Student: The target is a bacterial DUF3303 domain-containing protein: MALYVAFFRFKPGTNVLQGLEAFERRKTFRHPRQARVLAELWVNAPEGLPQVVLAWEADDEGPGDYYEAAWGDLFDITIAPATLPVSELPADLPESLRQQLK

The starting nanobody, numbered sequentially, is: QVQLQESGGGLVQAGGSLRLSCTTSGRTSSIRAISWFRQAPGEEREFVGAIILRIDATYYADSVKGRFTISRDNAKNTFYLQMNSLKTEDTAVYYCAAGVKGSDSPNLRLSYWGQGTQVTVSS

All structures and binding outcomes here are computed, not measured.

What does N107->S do in the binder's CDR3?

Tutor: It is predicted to diminish binding. N107 hydrogen-bonds to the backbone of target I77 and rests against I79. Serine may be too short to do both, but the candidate cannot be placed reliably.

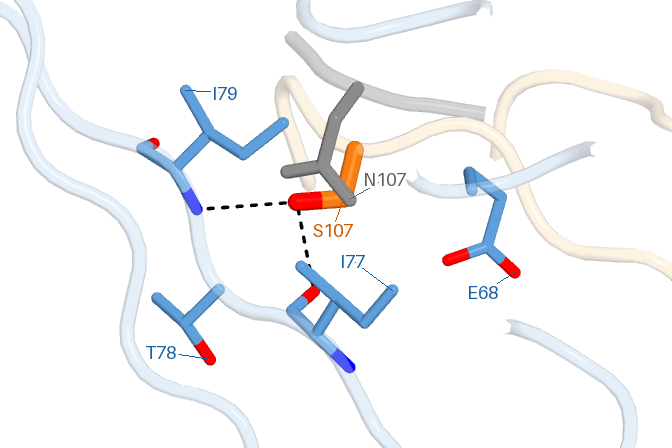
N107->S near target I77 and I79, with the old side chain gray, the new one orange and target residues blue. In every panel, a dashed line is a polar contact in that particular model; a bond that most other predictions lack is treated as absent in the text.

Student: What about R32->H in CDR1?

Tutor: The prediction is about level, so the parent sequence stays. R32 only grazes target D65, and histidine makes no lasting contact. Binder K101 gains a salt bridge to D65, while N107 loses its bond to target I77.

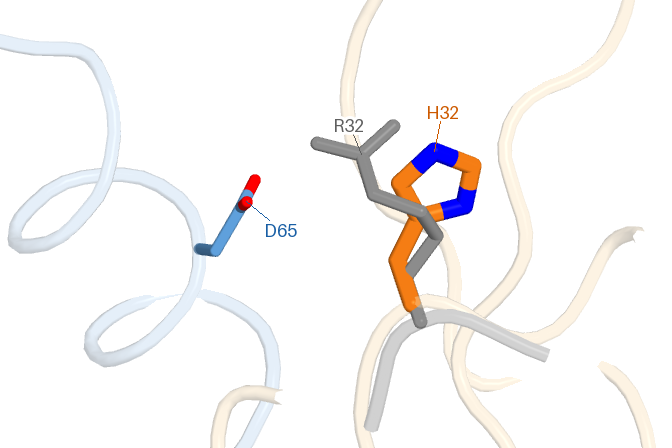
R32->H beside target D65.

Student: And R109->L in CDR3?

Tutor: It comes out behind in the prediction. R109 forms a salt bridge with target E68 and a hydrogen bond to the I77 backbone. Leucine's side chain can make neither, which may explain its uncertain placement.

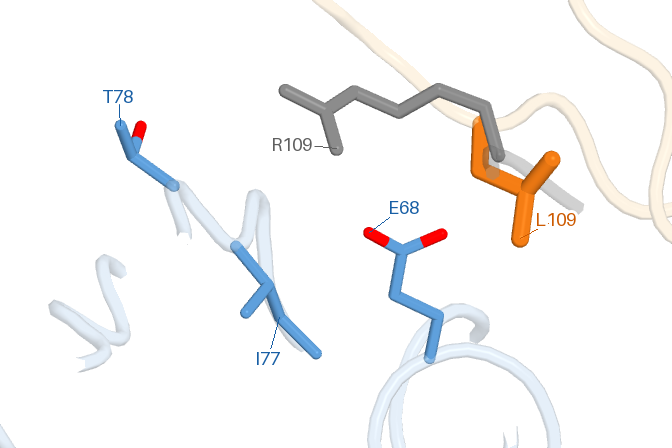
R109->L near target E68 and I77.

Student: Next door, L110->H?

Tutor: Predicted binding hardly changes, and the substitution is not kept. L110 lies against target E68, A69 and G72, its backbone bonding to E68, whereas histidine merely brushes E68. Other contacts go, including N107's hydrogen bond, but gains such as a salt bridge from binder R32 to target E61 may compensate.

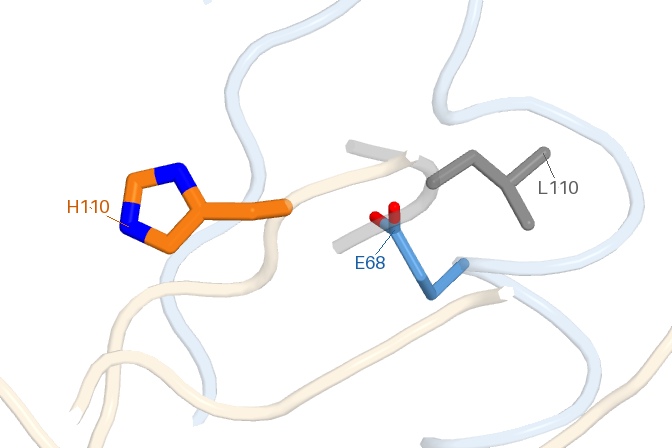
L110->H near target E68, with the old binder laid onto the new pose.

Student: How does N107->K fare?

Tutor: It is inferior by the score. A long, charged side chain replaces the compact amide at target I77 and I79, and no dependable arrangement emerges.

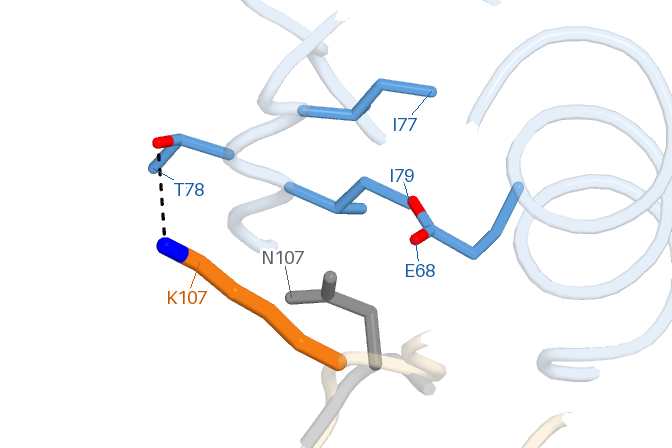
N107->K near target E68, I77 and I79.

Student: What about A50->M/R54->N/Y59->F in CDR2?

Tutor: This candidate is expected to be a weaker binder. In the parent sequence, A50 skims target A69, R54 pairs with target E61, and Y59 leans on target P32 and Y66. Added bulk, lost charge or the missing hydroxyl could each matter, and the complex is too uncertain to say which.

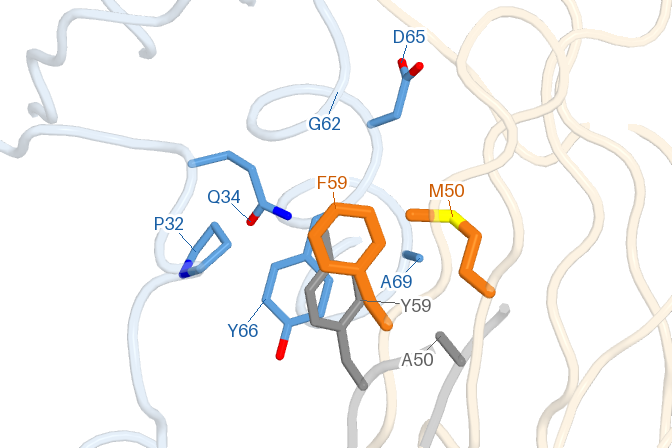
Y59->F and A50->M near target P32, Y66 and A69.

Student: And S35->K/R54->Q/N107->D, one in each CDR?

Tutor: The trio is predicted to diminish binding, with no clear docking. Lysine may crowd the spot where S35 bonds to the backbone of target A69. Glutamine cannot keep the salt bridge to target E61, and aspartate brings negative charge toward an acidic surface. None can be blamed alone.

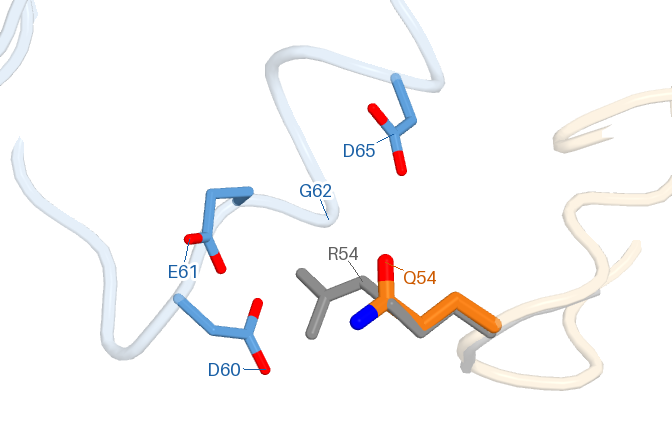
R54->Q near target E61, with the candidate laid onto the earlier pose.

Student: What does N107->R give?

Tutor: A weaker expected binder, without a trustworthy pose. Arginine can donate hydrogen bonds, but that apparently does not suffice to replace asparagine beside target I77 and I79.

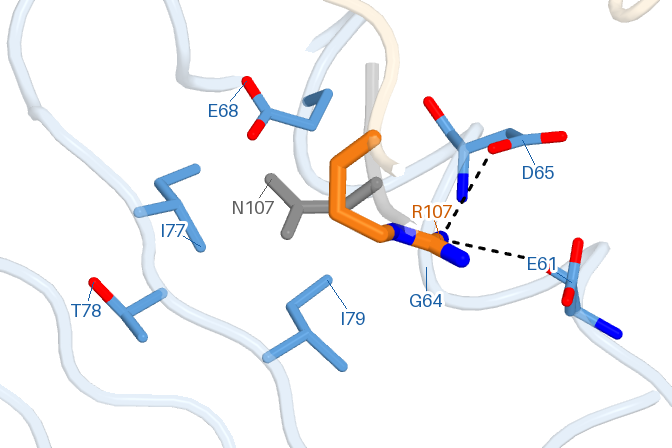
N107->R near target D65, E68, I77 and I79.

Student: And N107->T?

Tutor: It comes out behind, and its predicted placement is unclear. Threonine is near asparagine's size, but its branched shape may fit poorly against target I77 and I79.

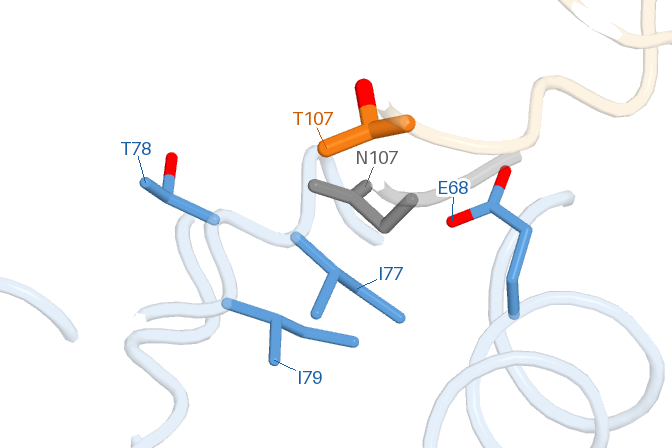
N107->T beside target I77, T78 and I79.

Student: What about N107->G?

Tutor: By the score it is inferior, again with no settled pose. Glycine leaves no side chain to meet target I79. In this version of the loop, asparagine seems to fit particularly well.

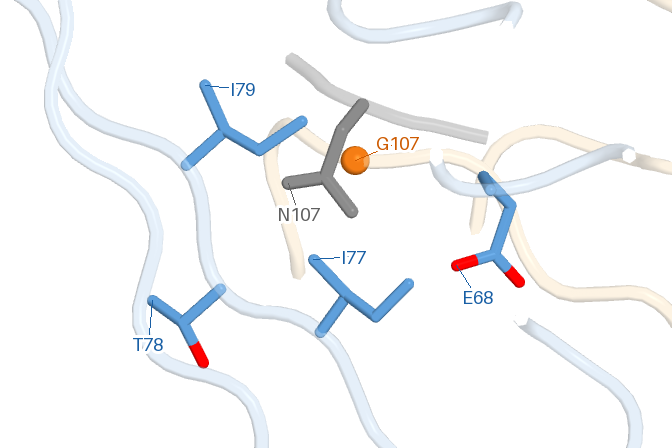
N107->G near target I77 and I79.

Student: How about I52->E in CDR2?

Tutor: Binding is predicted to diminish. I52 nestles against target D65 and Y66. Glutamate would trade that nonpolar contact for a like charge beside D65, though the new complex is too doubtful to confirm repulsion.

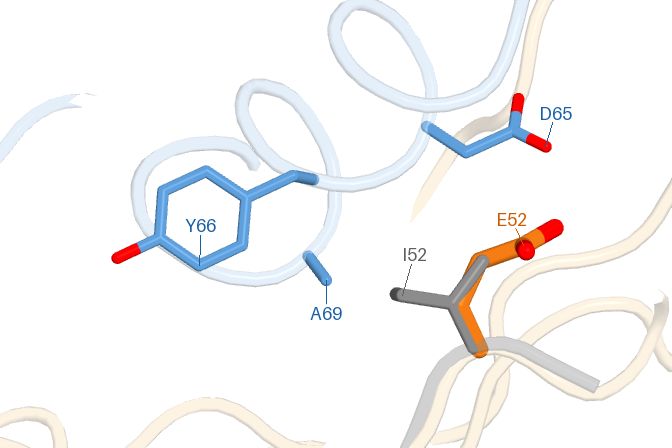
I52->E near target D65 and Y66, with the candidate laid onto the earlier pose.

Student: And Y59->I?

Tutor: It roughly ties in the prediction, so tyrosine stays. Isoleucine holds on to target Y66 but gives up P32, suggesting that an aromatic ring is dispensable here.

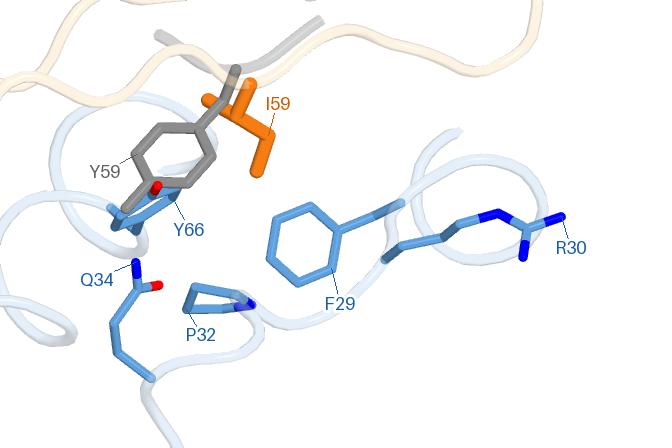
Y59->I near target P32 and Y66.

Student: What does A50->V do?

Tutor: It is expected to make a weaker binder. Alanine only just reaches target A69, and valine leaves the docking unresolved. There may be little spare room, which would also fit the candidate carrying methionine.

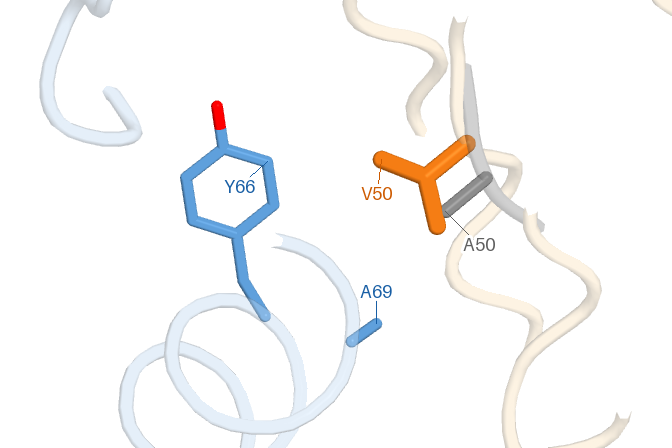
A50->V beside target Y66 and A69.

Student: What about P106->L/N107->S/L108->I in CDR3?

Tutor: This comes out ahead in the prediction and becomes the parent sequence. Where proline grazed target I79, L106 lies against E61, A80 and P81. S107 loses the bond to target I77, I108 preserves the contacts with target D65 and E68, and binder R32 gains a salt bridge to E61.

Serine alone was unfavorable, so context matters. Leucine's broader contact, or a loop freed from proline, may outweigh that cost, but no candidate isolates either.

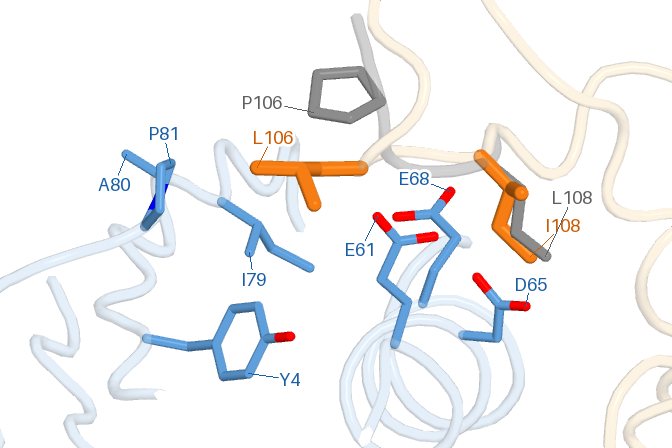
P106->L and L108->I among target E61, D65, E68, A80 and P81.

Student: And G102->V in the same loop?

Tutor: It is predicted to boost binding and is carried forward. Neither residue touches the target consistently, so contacts do not explain the gain. Valine might restrict the loop's flexibility.

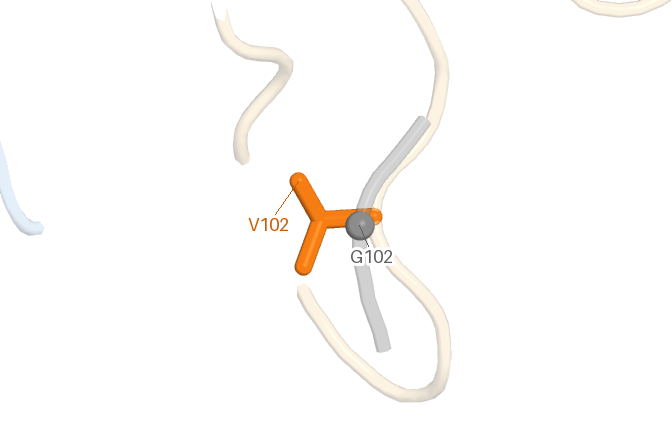
G102->V, with no target residue close enough to draw.

Student: What does S107->R do now?

Tutor: It comes out far behind in the prediction. In this parent sequence, S107 bonds to the backbone of target I79. Arginine instead bonds to I77 and rests on I79, as asparagine did. However, binder R54, I55 and F47 lose contacts with target E61, G62 and Y66 respectively, including the salt bridge. Accommodating arginine may shift the whole binder.

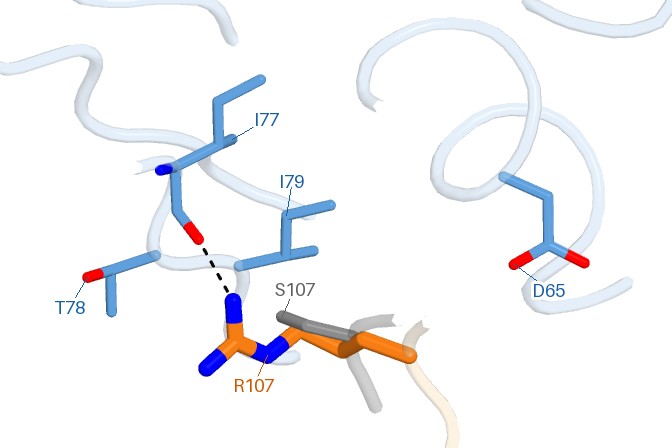
S107->R near target D65, I77 and I79.

Student: How about L53->W in CDR2?

Tutor: It is far superior by the score and joins the parent sequence. Neither side chain has a stable target contact, so the effect looks indirect, perhaps through loop shape. Binder R54 now meets target G62, while I55 touches target Q34 and bonds to it through its own backbone. Meanwhile, binder F47 loses target Y66, and Y59 loses target P32 and Q34.

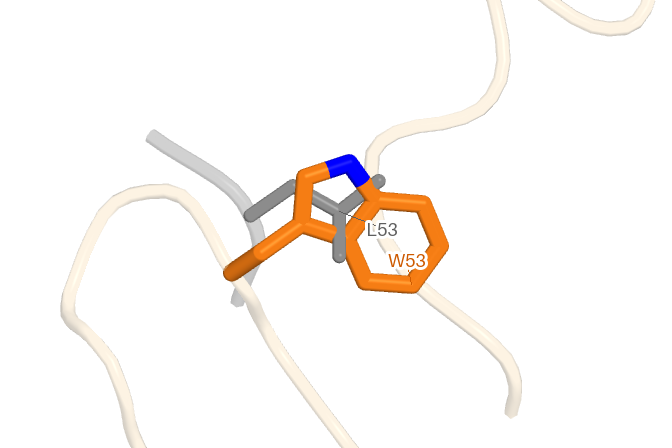
L53->W, with no target residue near enough to show.

Student: And R32->S/S35->Y/S107->G?

Tutor: That is expected to be a much weaker binder, with no reliable placement. In the parent sequence, R32 forms a salt bridge with target D65, S35 bonds to the backbone of target A69, and S107 sits against target G64. Lost charge, crowding by tyrosine and a looser CDR3 are all plausible, but cannot be separated.

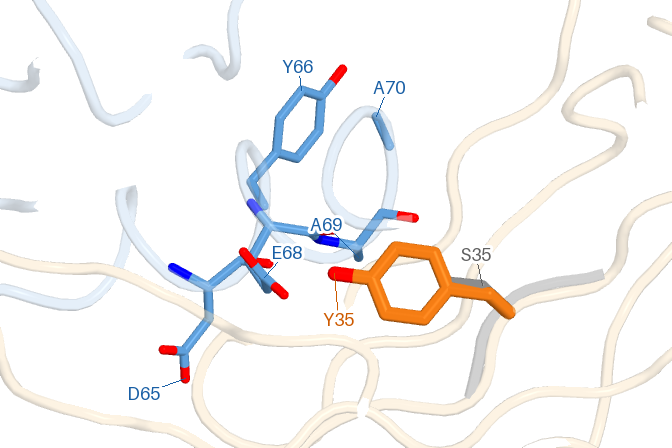
S35->Y near target A69, with the candidate laid onto the earlier pose.

Student: What about R109->G?

Tutor: It is predicted to diminish binding sharply, leaving the pose uncertain. Glycine, like leucine earlier, cannot form the salt bridge to target E68, which suggests that this pairing is an anchor.

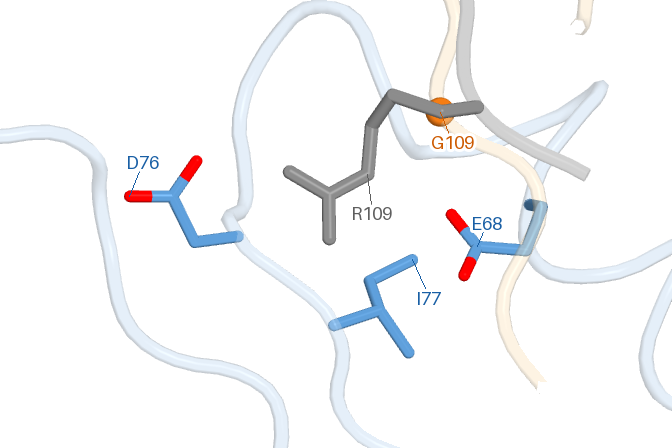
R109->G near target E68, D76 and I77.

Student: Which design is best overall?

Tutor: The one carrying L53->W/G102->V/P106->L/N107->S/L108->I. It has a confidently modelled interface and is expected to be a far stronger binder than the start: QVQLQESGGGLVQAGGSLRLSCTTSGRTSSIRAISWFRQAPGEEREFVGAIIWRIDATYYADSVKGRFTISRDNAKNTFYLQMNSLKTEDTAVYYCAAGVKVSDSLSIRLSYWGQGTQVTVSS

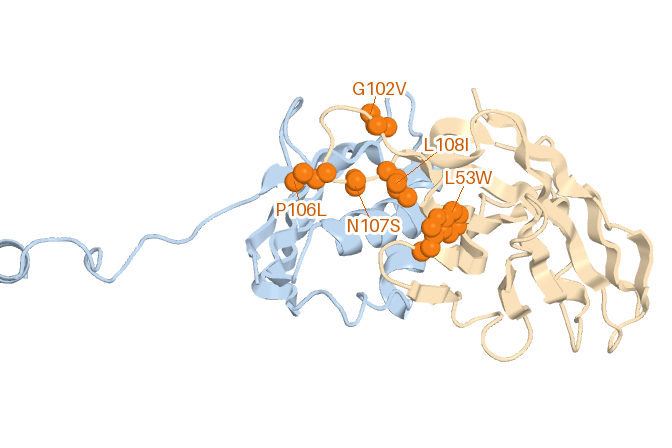
The final complex, with the target pale blue, the binder pale orange and side chains that differ from the start as orange spheres.

Student: What does this target want from a binder?

Tutor: The predictions favor positive charges facing its acidic helical surface: binder R109, R54, R32 and R45 pair with target E68, E61, D65 and D73 respectively. R109 has the best support, whereas R32 was replaceable in the starting design.

They also favor nonpolar contact around those pairs: binder I52, I55 and Y59 at target Y66, L106 at target I79 to P81, and I108 and L110 near target E68, although 59 tolerates isoleucine and 110 histidine. The framework adds untested contacts, with F37 and W113 on target D73, F47 on target R25 and A70, and D62 paired with target R30. Binder W53 and V102 appear to help indirectly.

The predictions lean toward small residues at binder 35 and 50, and serine at 107 when flanked by L106 and I108. They disfavor glutamate at 52, long basic side chains at 107, and giving up R109.